# Designing a minibinder against the methyltransferase RsmD

The target is 16S rRNA (guanine(966)-N(2))-methyltransferase RsmD.

Target sequence: MLGKVRPTTGKVLESILSTLDDYWEGARVLDLFAGSGSLGLAAQAHGAREVVAVEGHSKVAAPLRKKLQLIVGVLPAALSKVEGRFDIILGDPPYGVPEGPSTLALLSPLLEPDGWIVWEHHHKDPYPDPVPGLSLWRCRRFGETAVSYYRQGGISPD

Starting binder sequence: QEERRYESFNLASRLFIKLYSMEDEEEREAFREEIDEAFEKDELLLMYFLQLQIYFYKAMIAADPEKAEEYGELLKEAEEKYRKLKKRLQ

Modelled complex:
């Protein structure tokens, strides 16, 4: 299943929403590799004040324009179009491609000091560690899917 | 000092995005030469850029082991530069 995007399951989504239950209300949220927008729309439904979605496939992205702020662009390059910092950053990259870890490595400057990154990936995807500027808080596994939660880390080299 | 480290990391990230988004090899090489001049003036900036570069090369190799010969050499070069720079900045 290299390179294919998998939809977030209801169980995974419920876990993400519950884990960050205290953080959705009023949050500025970035939804990377948005796909159908399920993560971003759920954030909106839980009280996020603003959701910005990034999706590279214009056809996949088109329905989202009526519901969310949408940036059409391929990641990580499309990060140049993202402005400001976010309280929560969500990502659901295609499995097995370098764009997943490459995008994650660039997110620390876009994250508020007390912010969260939630990264959905295949549990076997080899994400190098440590991720520059970020600290892994927890990784939870749901079958083949893993969800990793990051906070701002130290920005010390190493 | 913490604010300076953040600013350098942010700039390194923006330079990295720009460099690796360029499609024209001549423009990319000209830009690489330009940022090399910035690195000579700001070794902290260089350190963060190398950190991103190392992570990127590791990610490329992990996603496609057939690229290990090409990216493996680039990775080793970046790691050696990073190691020397860290030692100098101790």
């Amino acid at each position: 299943m290299l390179g294919k995007v998998r939809p977030t399951t209801g169980k995974v989504l419920e876990s993400i929403l519950s884990t960050l239950d205290d953080y959705w209300e009023g949050a500025r949220v970035l939804d990377l590799f948005a796909g159908s927008g399920s993560l971003g729309l759920a954030a909106q439904a839980h009280g996020a004040r603003e959701v910005v979605a990034v999706e590279g496939h214009s056809k996949v992205a088109a329905p989202l324009r009526k519901k969310l702020q949408l940036i059409v662009g391929v990641l990580p390059a499309a990060l140049s179009k993202v402005e400001g910092r976010f309280d929560i950053i969500l990502g659901d990259p295609p499995y097995g491609v370098p764009e997943g870890p490459s995008t994650l490595a660039l997110l620390s400057p876009l994250l508020e000091p007390d912010g969260w990154i939630v990264w959905e990936h295949h549990h076997k995807d080899p994400y190098p560690d440590p991720v520059p500027g970020l600290s892994l808080w927890r990784c939870r596994r749901f079958g083949e899917t893993a969800v990793s939660y990051y906070r701002q880390g130290g920005i010390s080299p190493d | 000092q913490e604010e300076r480290r953040y600013e350098s990391f942010n700039l390194a990230s923006r330079l990295f995005i720009k460099l690796y988004s360029m499609e024209d090899e001549e423009e990319r090489e000209a830009f690489r030469e330009e940022i090399d001049e910035a690195f000579e003036k700001d070794e902290l900036l260089l350190m963060y850029f190398l950190q991103l570069q190392i992570y990127f090369y590791k990610a490329m190799i992990a996603a496609d082991p057939e690229k290990a010969e090409e990216y493996g050499e680039l990775l080793k070069e970046a790691e050696e530069k990073y190691r020397k720079l860290k030692k100098r900045l101790q």

Every structure and binding effect described here is predicted by computation rather than measured.

## 1. Lys58 to Trp

Lys58, in the binder's third helix, rests against the target's Pro128. Per the model, binding falls sharply when it becomes Trp. The indole reaches target Pro126 as well as Pro128, while binder Leu52 loses target Leu106 and the first helix picks up contacts. A rigid ring here may disturb how the helices sit. The starting design remains the running best.

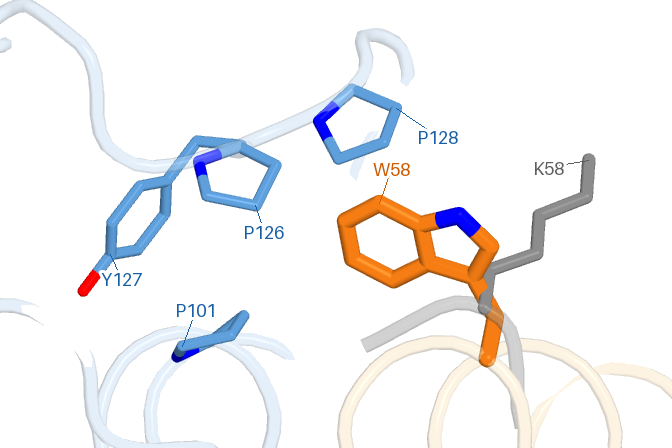
Binder Lys58 (gray) to Trp (orange), with target Pro101, Pro126, Tyr127 and Pro128 in blue. The close-ups each come from a single predicted structure, whose polar contacts are dashed; some don't hold up in repeat predictions, and the text doesn't count them.

## 2. Asn10 to Gln

Asn10, in the binder's first helix, touches the target's Pro109. The Gln variant is predicted to be a much weaker binder than the running best and is dropped. Gln keeps that contact and hydrogen-bonds to target Arg85, but binder Tyr6 loses its bond to the Pro109 backbone. The site may suit a compact side chain, so that a new hydrogen bond does not repay the extra length.

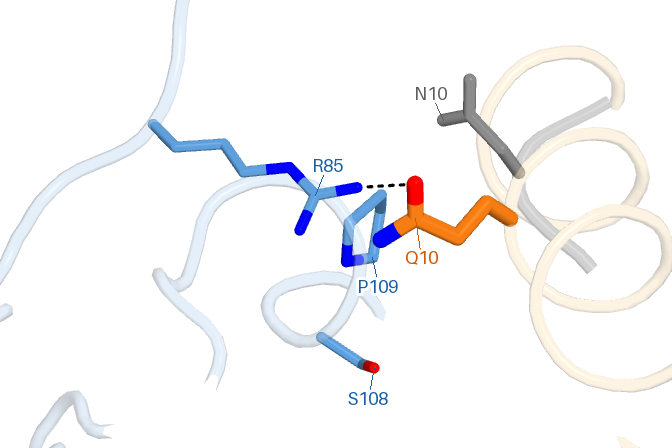
Binder Asn10 to Gln, with target Arg85, Ser108 and Pro109.

## 3. Ala62 to Leu

The binder's Ala62, in the third helix, meets the target's Pro126. In the prediction, Leu here greatly impairs binding, so Ala stays. Leu touches both Pro126 and Pro128 of the target, while binder Gln51 loses target Pro132. Perhaps the larger side chain props the helix away from this proline-rich loop.

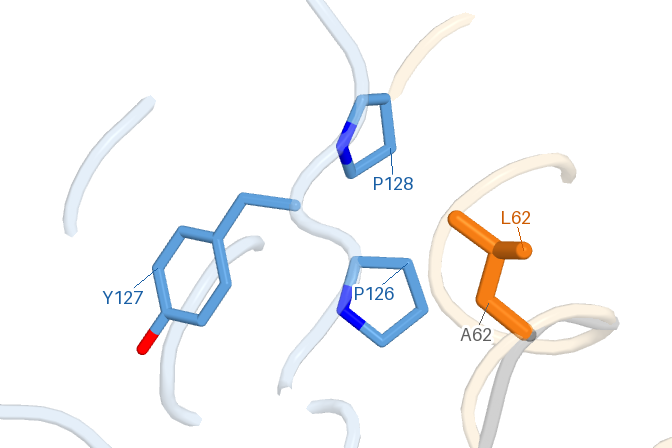
Binder Ala62 to Leu, with target Pro126, Tyr127 and Pro128.

## 4. Gln51 to Lys

Gln51, in the binder's third helix, lies against the target's Pro132. The change to Lys hurts predicted binding and is not kept. Lys only grazes target Pro132, Ser156 and Asp158, forming no steady salt bridge. The likely cost is giving up a settled contact for a flexible, charged side chain without a firm partner.

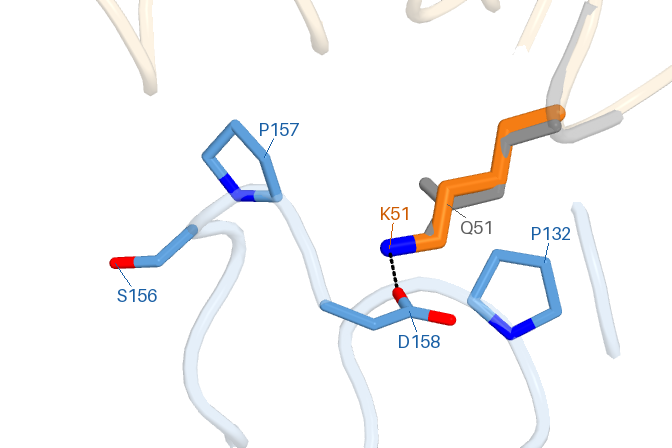
Binder Gln51 to Lys, with target Pro132, Ser156, Pro157 and Asp158.

## 5. Met22 to Ile

Met22 sits in a binder loop and has no lasting contact with the target. Per the model, binding moves upward with Ile, and this mutant becomes the running best.

Ile does not engage the target either. Elsewhere, binder Phe16 gains target Leu106 and binder Lys86 gains target Pro157, while binder Tyr6 loses its bond to the target's Pro109 backbone. The same shifts accompany Gln51 to Lys, so they do not explain the gain. An effect on the binder's own shape is possible.

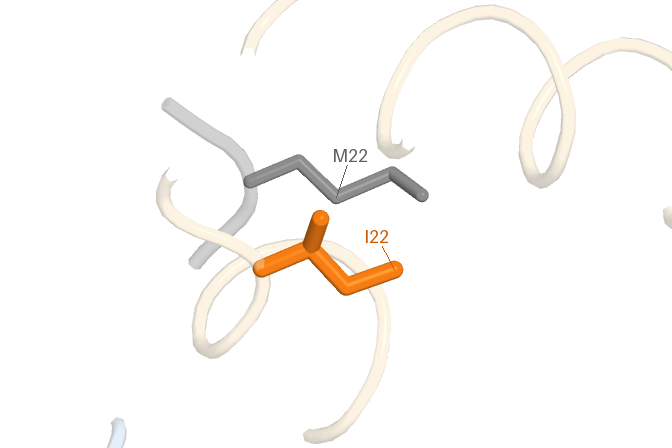
Binder Met22 to Ile, with no target residue near enough to draw.

## 6. Tyr6 to Trp

In the running best, the binder's first-helix Tyr6 leans on the target's Ile155. The Trp variant is predicted to bind about as well, and Tyr is retained. Trp makes the same contact and adds none, suggesting that a larger aromatic surface has little more to offer here.

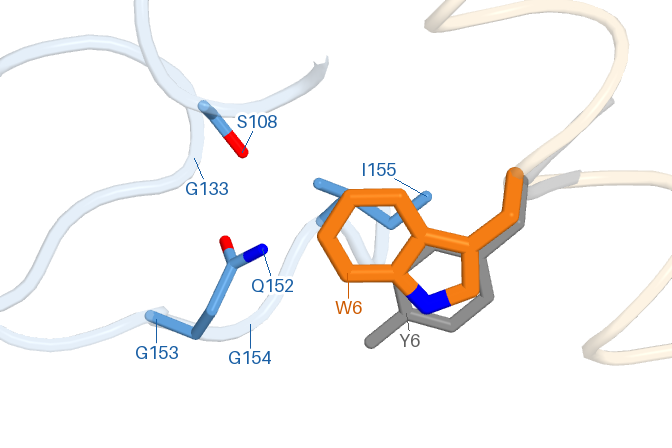
Binder Tyr6 to Trp, with target Ser108, Gly133, Gln152, Gly153, Gly154 and Ile155.

## 7. Leu52 to Phe

Leu52, in the binder's third helix, contacts the target's Leu106 and Pro132. Phe probably makes little difference to binding, according to the model, and is not adopted. The ring keeps both partners, and binder Phe56 settles against target Ser102. This nonpolar patch appears to accept either an aliphatic or an aromatic side chain.

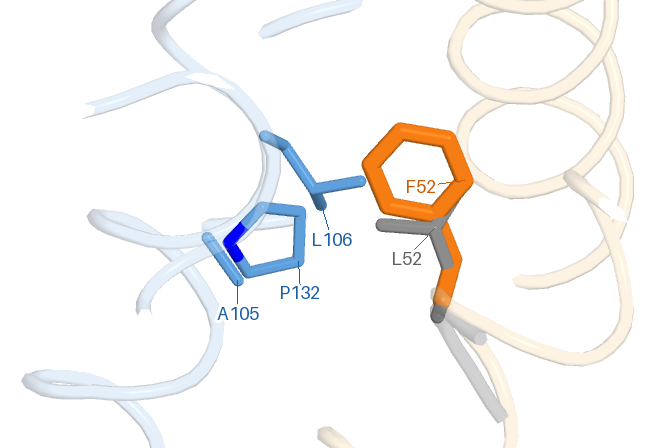
Binder Leu52 to Phe, with target Ala105, Leu106 and Pro132.

## 8. Gln90 to Met

The binder's last residue, Gln90, hydrogen-bonds to the target's Asp158. The change to Met badly hurts predicted binding, so Gln stays. Met finds no stable partner, and binder Gln51 loses target Pro132. A thioether cannot replace an amide as a hydrogen-bond donor, so the mutation may release a tether to the end of the target chain.

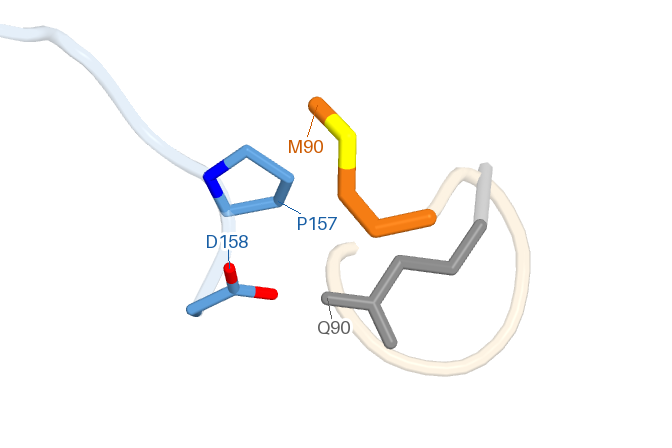
Binder Gln90 to Met, with target Pro157 and Asp158.

## 9. Tyr48 to Phe

Tyr48, in the binder's third helix, rests on the target's Ile155 and hydrogen-bonds to its backbone. Per the model, binding moves downward with Phe, and the running best is unchanged. The ring now touches target Ile155, Ser156 and Pro157, but the hydrogen bond disappears with the hydroxyl. That bond probably helps hold the target's tail in a way that broader nonpolar contact cannot.

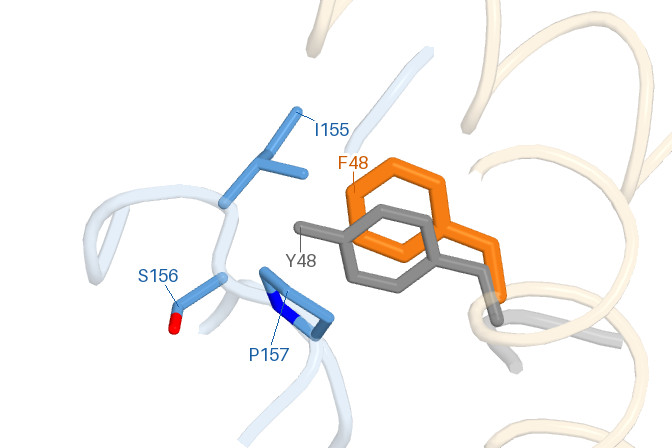
Binder Tyr48 to Phe, with target Ile155, Ser156 and Pro157.

## 10. Phe56 to Asn

Phe56, also in the binder's third helix, only brushes the target's Ser102. The Asn variant is predicted to be a stronger binder than the running best and takes its place, carrying Ile22 along.

Asn hydrogen-bonds to Ser102. Binder Tyr20 and Ala59 gain target Ala77 and Pro128 respectively, while binder Ser21 and Met60 lose target Ala77 and Pro98. A small amide likely suits the serine hydroxyl better than a bulky ring with no polar group to offer.

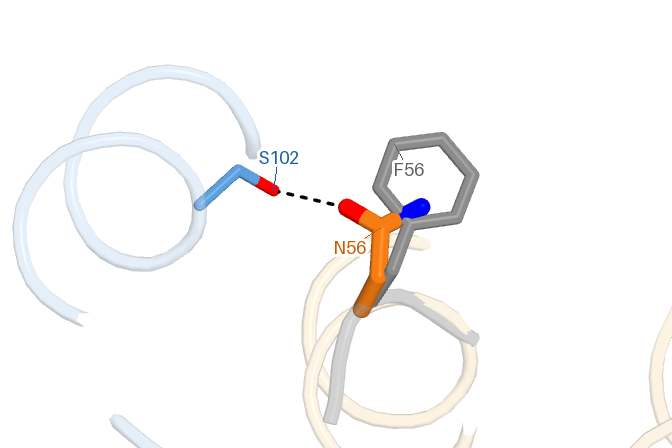
Binder Phe56 to Asn, with target Ser102.

## 11. Ala59 to Ile

The binder's Ala59, in the third helix, nestles against the target's Pro101 and Pro128. Ile is expected to impair binding severely and is discarded. It keeps both prolines and adds target Pro98 and Ser102, while binder Ala63 loses target Val97. As at position 62, the longer list of neighbors may reflect crowding where a methyl group already fits.

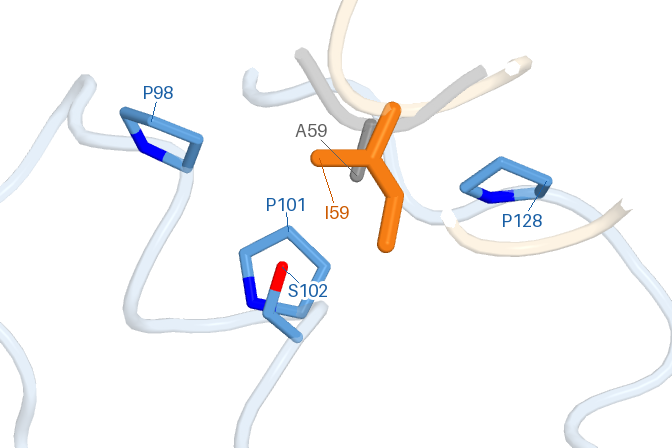
Binder Ala59 to Ile, with target Pro98, Pro101, Ser102 and Pro128.

## 12. Leu52 to Tyr

Binder Leu52 still lies against the target's Leu106 and Pro132. The change to Tyr is roughly neutral for predicted binding, so Leu remains. Tyr keeps both contacts and adds target Ala105, but its hydroxyl makes no bond to the target. Together with the Phe mutant, this suggests room for a ring but little reward for one.

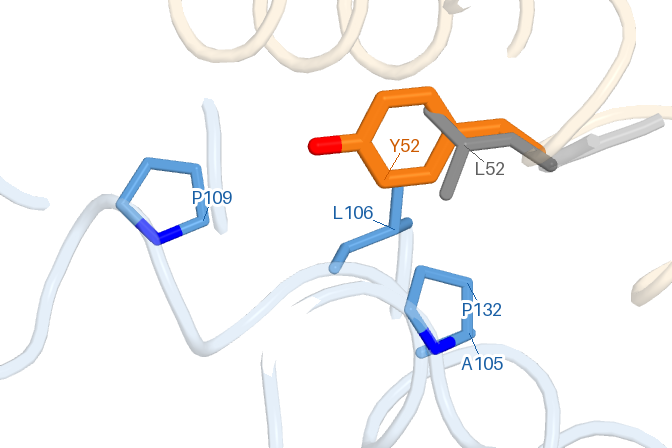
Binder Leu52 to Tyr, with target Ala105, Leu106, Pro109 and Pro132.

## 13. Asn10 to Leu

Binder Asn10 continues to touch the target's Pro109. Per the model, binding declines with Leu, and the mutation is set aside. Leu preserves that contact, while binder Tyr20 loses target Ala77. The contacts give no clear cause, but Gln and Leu are both bulkier than Asn, which points to a preference for a small side chain.

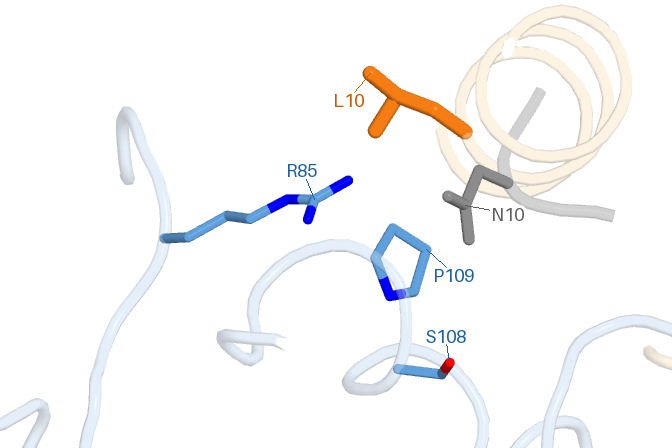
Binder Asn10 to Leu, with target Arg85, Ser108 and Pro109.

## 14. Tyr6 to Arg, Ser13 to Ala and Phe16 to Met

These mutations all lie in the binder's first helix, where Tyr6, Ser13 and Phe16 touch the target's Ile155, Pro109 and Leu106 respectively. The combined variant is predicted to be a stronger binder and becomes the running best.

Each new residue keeps its predecessor's partner. Arg6 also hydrogen-bonds to target Ser108, Gln152 and the Gly153 backbone. Binder Arg14 now lies against target Pro109 and bonds to its backbone, and binder Met60 regains target Pro98.

Arginine's reach and multiple donors may supply what Tyr and Trp do not, Ala favors helix formation, and flexible Met can adapt to a leucine surface. Because the mutations arrive together, none can be credited alone.

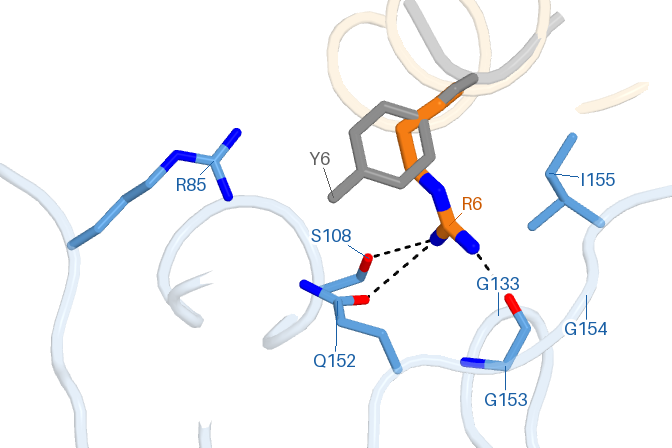
Binder Tyr6 to Arg, with target Arg85, Ser108, Gly133, Gln152, Gly153, Gly154 and Ile155.

## 15. Met60 to Leu

Met60, in the binder's third helix, contacts the target's Pro98. Leu makes no clear difference to computed binding, and Met is kept. Leu meets the same proline, so either medium-sized nonpolar side chain seems adequate.

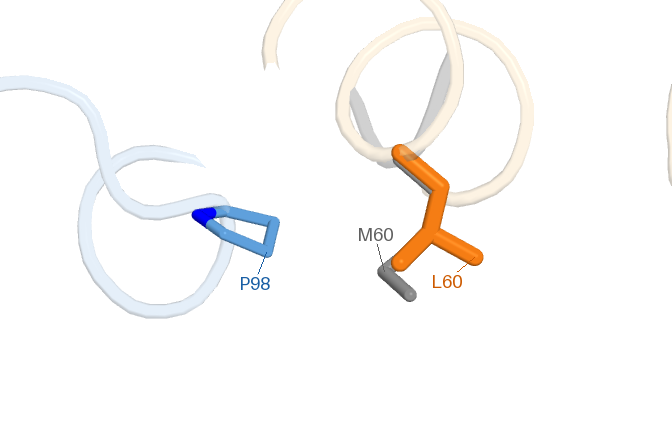
Binder Met60 to Leu, with target Pro98.

## The resulting design

The best design overall is mutant 14, which carries Arg6, Ala13, Met16, Ile22 and Asn56. It is predicted to bind far better than the starting design, and its interface is modelled with confidence.

Final binder sequence: QEERRRESFNLAARLMIKLYSIEDEEEREAFREEIDEAFEKDELLLMYFLQLQIYNYKAMIAADPEKAEEYGELLKEAEEKYRKLKKRLQ

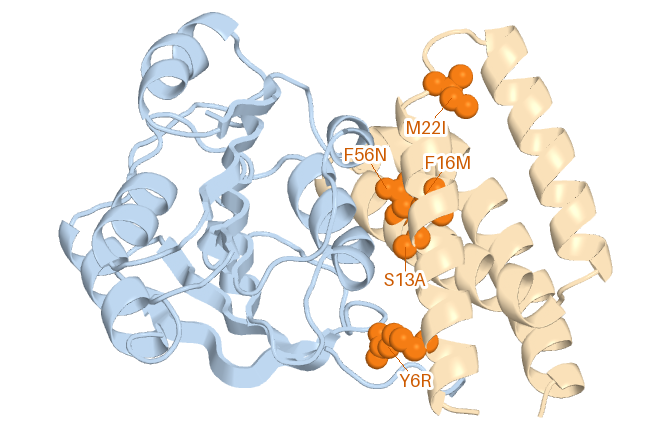
The final complex, with the target in pale blue, the binder in pale orange and side chains that differ from the start as orange spheres.

## What this target wants from a binder

The predictions favor nonpolar contact across a proline-rich surface, supported by well-placed hydrogen bonds. In the binder's first helix, Phe9 covers target Ser108, Pro132, Gly133 and Ile155, while Met16, Ile17 and Tyr20 gather around target Leu106. In the third, Tyr55 spans target Pro101, Ala105, Pro128, Val131 and Pro132 and bonds to the Pro128 backbone. Phe9, Ile17, Tyr20 and Tyr55 are never mutated, so their importance is inferred from contacts alone.

Among the binder's polar positions, the predictions favor Asn56 facing target Ser102, the Tyr48 hydroxyl facing the target's Ile155 backbone, a compact Asn10, and Gln at 51 and 90. Arg6, which bonds around target Gln152, is favored in combination with Ala13 and Met16. Ile22 is preferred for reasons the contacts leave open. Position 52 tolerates Leu, Phe or Tyr, and position 60 Met or Leu.

The predictions argue against enlarging binder Ala59 or Ala62, placing Trp at 58 or Lys at 51, and removing the hydrogen-bond donors at 48 and 90. Against these prolines, a side chain that fits closely is favored over one that simply touches more of the target.